# Mutating a minibinder against phosphoglycolate phosphatase

The target was phosphoglycolate phosphatase from Planctomycetota.

Target sequence: MMSTVCLFDIDGTLLNSGGAGQHAMEQALLDVFGVTGPYEDIRAAGRTDKAITTDLFNHHKIELSEENWNSFLESYVAHLPNSLATQKGSVLPGIVDILNRLSEDESVSLGLLTGNLRVGADVKLQHYKLDHHFKFGGFGDVHHDRDDVARFALQEAIRHLDCDVPGETVWVIGDTPSDVTCGRAIGARTIAVATGIYDAKVLKDAKPDYLFDDFSDVTTVVDCLMGLANSAE

Starting binder: MNLDFLSEQDRALFKIMIALFKKFRRKNGFRSVEEAYEAFKEHFKKNFPSAYSPELMKLLEEYVEKYFGKEQ

Every structure and binding effect described here was computed, not measured.

## Design 1

On the binder's first helix, Glu8 to Arg changed a residue resting against the target's Val142, and Ile16 to Val shortened one touching the target's Leu73. The predicted effect on binding was strongly negative. No reliable complex emerged, so the charge reversal and the lost methylene could not be judged separately. The starting binder remained the incumbent.

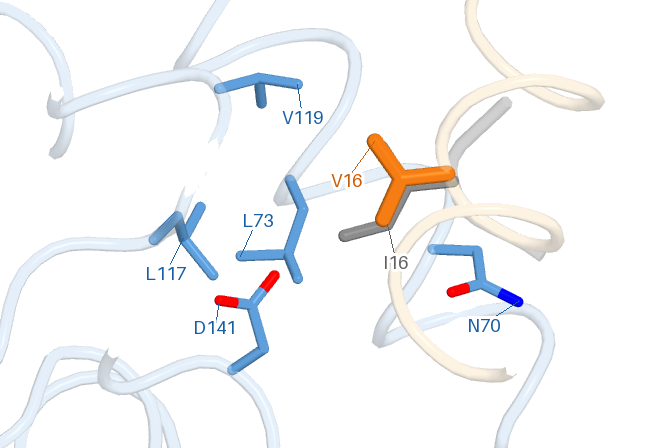
Ile16 to Val near the target's Leu73 and Val119, with the old side chain gray, the new one orange and target residues blue. Here and below, any dashes link polar atoms that lie close in one sampled model; the discussion ignores those that don't recur across predictions.

## Design 2

Gln9 to Met and Ala19 to Asn altered first-helix residues that touched the target's Phe152 and its Asn70 and Glu74, respectively. With these mutations, affinity was expected to decrease. Met9 reached the target's Phe139 and Asp141 as well as Phe152, while Asn19 hydrogen-bonded to the Asn70 backbone and stayed against Glu74. These contacts did not explain the decline, and neither mutation was kept.

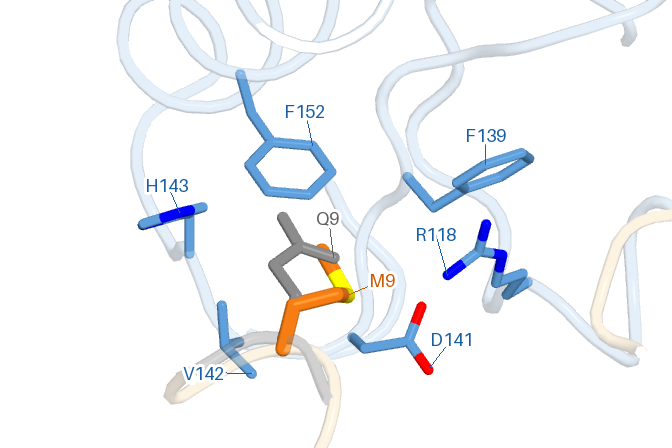
Gln9 to Met beside the target's Phe139, Asp141 and Phe152.

## Design 3

Leu20 to Gln changed a first-helix residue lying against the target's Glu74. Phe48 to Leu removed a ring in a binder loop that met the target's Val77, Val119, Asp122 and Val123. With both, modelled affinity fell sharply, and the binder could not be placed with confidence. Leucine may have covered the valine patch poorly, although polar Gln20 could also have been responsible.

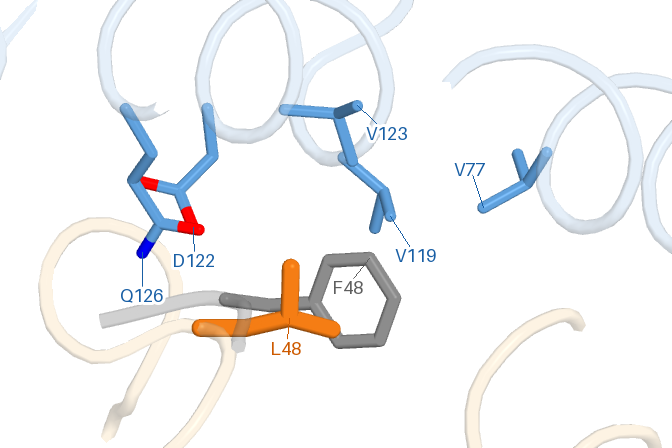
Phe48 to Leu among the target's Val77, Val119, Asp122 and Val123.

## Design 4

Gln9 to Ile and Ile16 to Ser replaced the binder's contacts with the target's Phe152 and Leu73. The pair was a large predicted loss for binding and gave no trustworthy pose. Serine offers little nonpolar surface to a leucine, and isoleucine lacks glutamine's hydrogen-bonding amide, so either could have mattered.

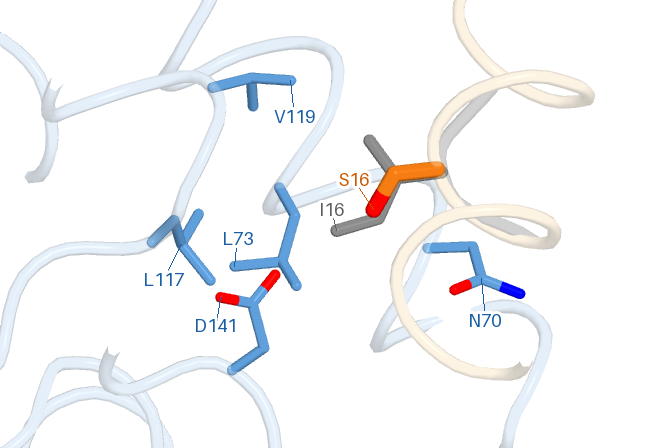
Ile16 to Ser, laid onto the earlier design's pose, near the target's Leu73 and Val119.

## Design 5

Glu8 to Gln neutralized the binder residue next to the target's Val142, and Leu20 to Gln changed the one against Glu74. The computed effect on binding was severely negative, with no dependable binding geometry. Gln20 had now appeared in two large losses, hinting that this position favored a hydrophobic side chain.

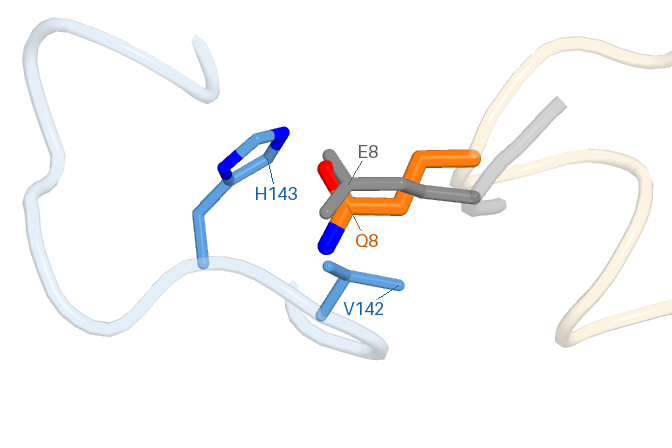
Glu8 to Gln beside the target's Val142 and His143.

## Design 6

Glu8 to His put a ring where the binder met the target's Val142, and Phe48 to Tyr added a hydroxyl to the ring on the target's valine patch. Affinity was predicted to decrease greatly, and the binder's position became uncertain. A hydroxyl is costly to bury without a partner, but the loss of the Glu8 carboxylate was an equally available explanation.

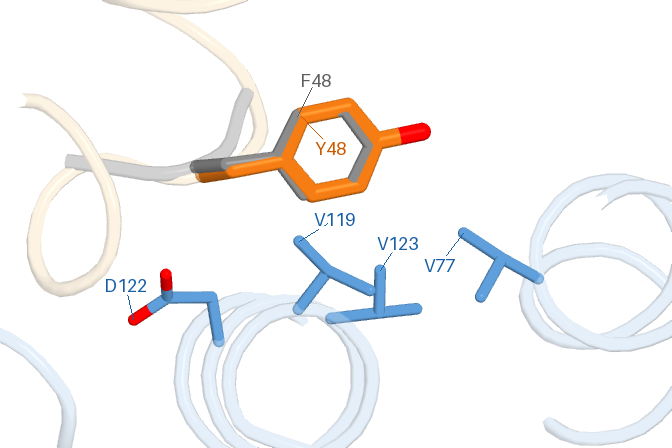
Phe48 to Tyr against the target's Val77, Val119, Asp122 and Val123.

## Design 7

Ile16 to Val trimmed the binder's contact with the target's Leu73, while Phe44 to Ile, on the second helix, removed a ring touching the target's Val119. With these mutations, predicted affinity dropped steeply, and no convincing complex formed. Both reduced hydrophobic bulk, which might have loosened the interface or the binder's own fold.

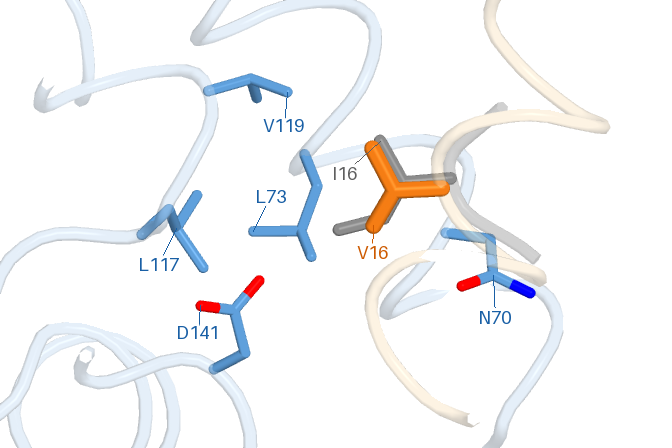
Ile16 to Val near the target's Leu73, Leu117 and Val119.

## Design 8

Ala19 to Val enlarged the binder residue against the target's Asn70 and Glu74. Ala51 to Ser changed a loop residue that touched the target's Arg118 and hydrogen-bonded to Asp122 through its backbone. Together they were a predicted gain for binding, and this design became the incumbent.

Val19 kept the same neighbors, perhaps fitting them more snugly. Ser51 gave up Arg118 but added a side-chain hydrogen bond to Asp122 alongside the backbone one. A small hydroxyl suits a carboxylate, though neither mutation could be credited alone.

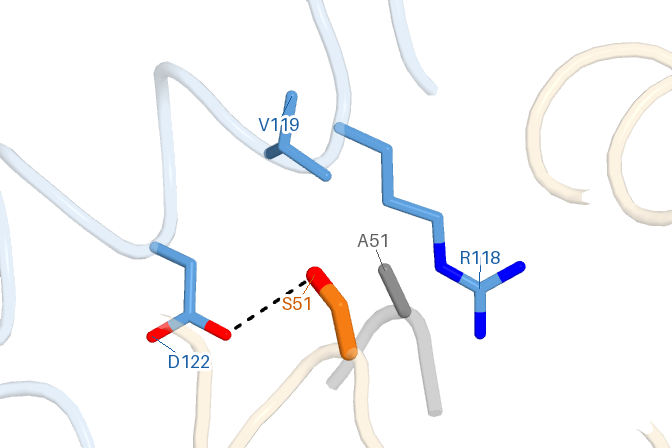
Ala51 to Ser beside the target's Arg118 and Asp122.

## Design 9

Leu20 to Asn and Lys23 to Arg changed binder residues that both touched the target's Glu74, the lysine through a salt bridge. The modelled effect on binding was strongly negative, leaving no credible pose. Since arginine preserved the charge, suspicion fell more naturally on another polar replacement of Leu20.

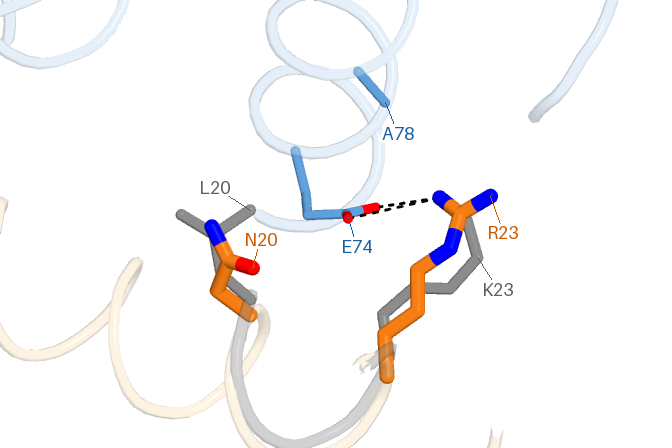
Lys23 to Arg and Leu20 to Asn near the target's Glu74 and Ala78.

## Design 10

Glu8 to Asp shortened a binder side chain that, in the incumbent, touched the target's Val142 and hydrogen-bonded to His143. Phe48 to Ile replaced the ring on the target's Val77, Val119 and Val123. Affinity was expected to decrease markedly, and the complex could not be modelled reliably. Aspartate may have lacked the reach, or isoleucine the broad, flat face.

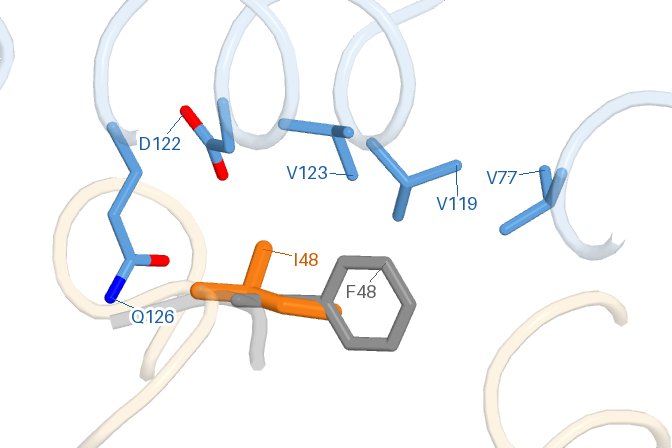
Phe48 to Ile among the target's Val77, Val119 and Val123.

## Design 11

Ser50 to Ala and Ser51 to Glu changed binder loop residues whose backbones both bonded to the target's Asp122, as did the Ser51 hydroxyl. With this pair, computed affinity fell a long way, and no pose was well supported. Glu51 would have put a negative charge beside Asp122 in place of a hydrogen-bond donor, making repulsion a plausible cause.

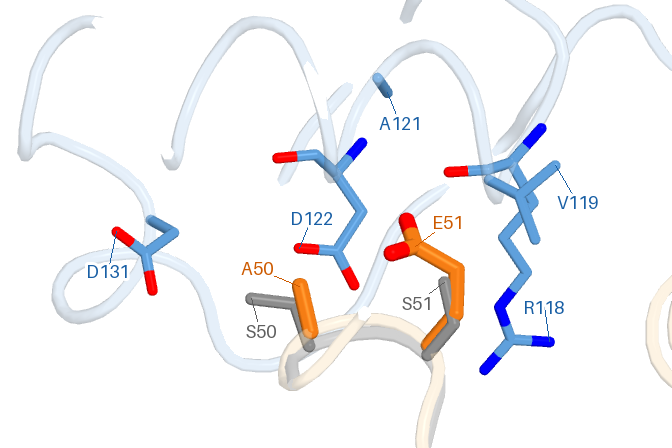
Ser51 to Glu and Ser50 to Ala, laid onto the earlier design's pose, near the target's Arg118 and Asp122.

## Design 12

Glu8 to Asn altered the binder's link to the target's Val142 and His143, and Phe48 to His placed a smaller, polar ring at the valine patch. The combination was a heavy predicted loss for binding, with the binder's placement unresolved. Histidine seemed a poor match for valines, but position 8 had changed too.

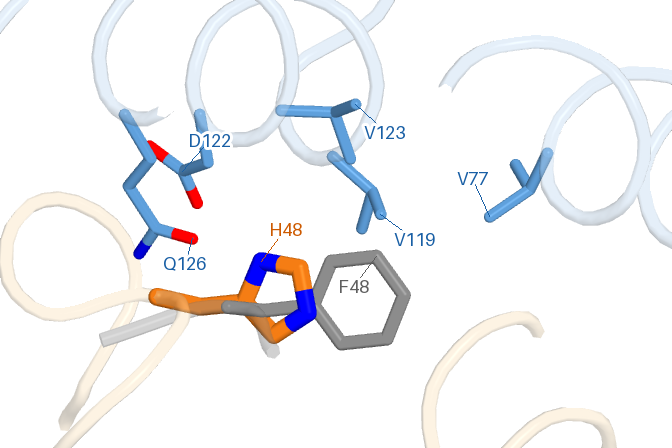
Phe48 to His against the target's Val77, Val119 and Val123.

## Design 13

Lys23 to Ala removed the binder's lysine salt bridge to the target's Glu74. Ser50 to Met lengthened a loop residue that had held the target's Asp122 only through its backbone. The predicted effect on binding was positive, and this design became the incumbent.

Met50 retained that backbone bond and settled against the target's Leu112, Ala121, Asp122, Leu125 and Asp131. Ala23 still touched Glu74, whose salt bridge passed to the binder's Arg26. The binder's Leu20 exchanged Glu74 for the target's Val77, and its Ile16 gained Val119. A flexible methionine filling a partly hydrophobic recess was an attractive explanation, but the improved helix packing may have contributed as well.

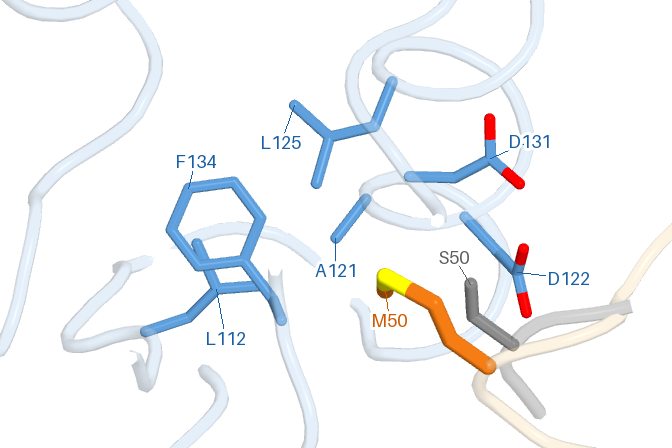
Ser50 to Met among the target's Leu112, Ala121, Asp122, Leu125 and Asp131.

## Design 14

Glu8 to Trp replaced a binder residue now touching the target's Val142 and Phe152 and hydrogen-bonding to His143. Phe48 to Tyr again changed the ring against the target's valines and Asp122. Affinity was predicted to decrease, so the incumbent stood. Tyr48 preserved the phenylalanine's contacts, whereas Trp8 kept only Val142. That pointed toward position 8, without excluding a cost for the tyrosine hydroxyl.

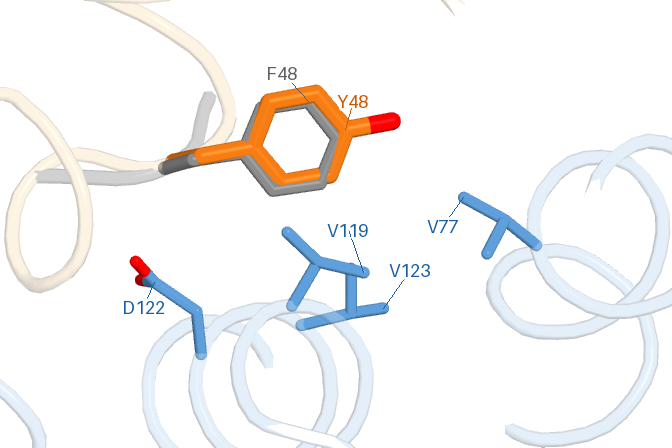
Phe48 to Tyr beside the target's Val77, Val119, Asp122 and Val123.

## Design 15

Ala12 to Pro changed a first-helix residue that only grazed the target's Asp141 and Val142, and Arg26 to Lys changed the binder's salt-bridge partner for Glu74. With them, modelled affinity fell, and both were dropped.

Pro12 rested on Val142, but Lys26 found no lasting partner. The binder's Glu8 lost Val142, and its Gln9 lost a hydrogen bond to the target's Phe139 backbone while gaining contact with Glu156. Proline may have distorted the helix, and the missing salt bridge probably added a cost.

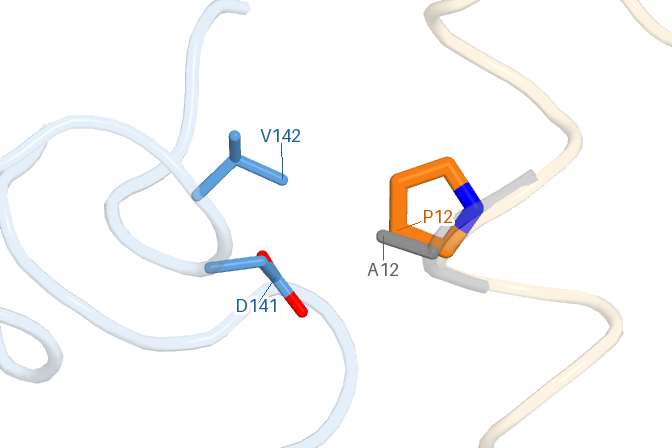
Ala12 to Pro next to the target's Asp141 and Val142.

## Design 16

Ser7 to Asn and Pro49 to Gly changed binder loop residues, the first brushing the target's Glu156 and the second lying against Gln126. The pair was essentially binding-neutral in the prediction, and the incumbent stayed. Asn7 hydrogen-bonded to Glu156, the Gly49 backbone to Asp122, and the binder's Lys46 backbone to Gln126. These bonds may have been offset by the loss of proline's packing and rigidity.

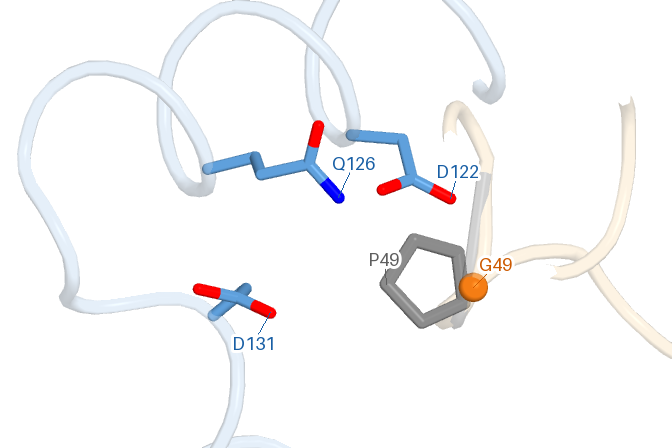
Pro49 to Gly near the target's Asp122 and Gln126.

## What the target wants from a binder

The best was design 13, which carried Ala19 to Val, Lys23 to Ala, Ser50 to Met and Ala51 to Ser. Its interface was confidently modelled, and it was predicted to bind far better than the starting binder.

Final binder: MNLDFLSEQDRALFKIMIVLFKAFRRKNGFRSVEEAYEAFKEHFKKNFPMSYSPELMKLLEEYVEKYFGKEQ

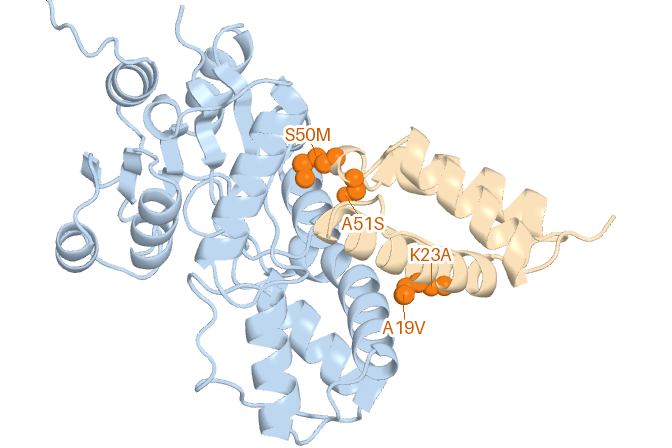
The final complex, with the target pale blue, the binder pale orange and the mutated side chains as orange spheres.

The predictions favored a hydrophobic center: the binder's Ile16 on the target's Leu73 and Val119, Leu20 on Val77, and Phe48 across Val77, Val119 and Val123. In the binder's loop, they favored a long nonpolar Met50 reaching the target's Leu112 and Leu125, and a small donor, Ser51, for Asp122, which also engaged the loop's backbone.

Compact Val19 and Ala23 suited the surface around the target's Glu74, with Arg26 supplying the countercharge. Near the binder's N-terminus, the model paired Glu8 with the target's His143, Gln9 with the backbone of Gly137 and Phe139, and Asp10 with Arg118 and Arg159.

The predictions disfavored designs that shrank Ile16 or Phe44, made Leu20 polar, replaced Glu8, Gln9 or Phe48, put an acid at position 51, or combined Pro12 with Lys26. Because all mutations came in pairs, each single-position preference remained an inference.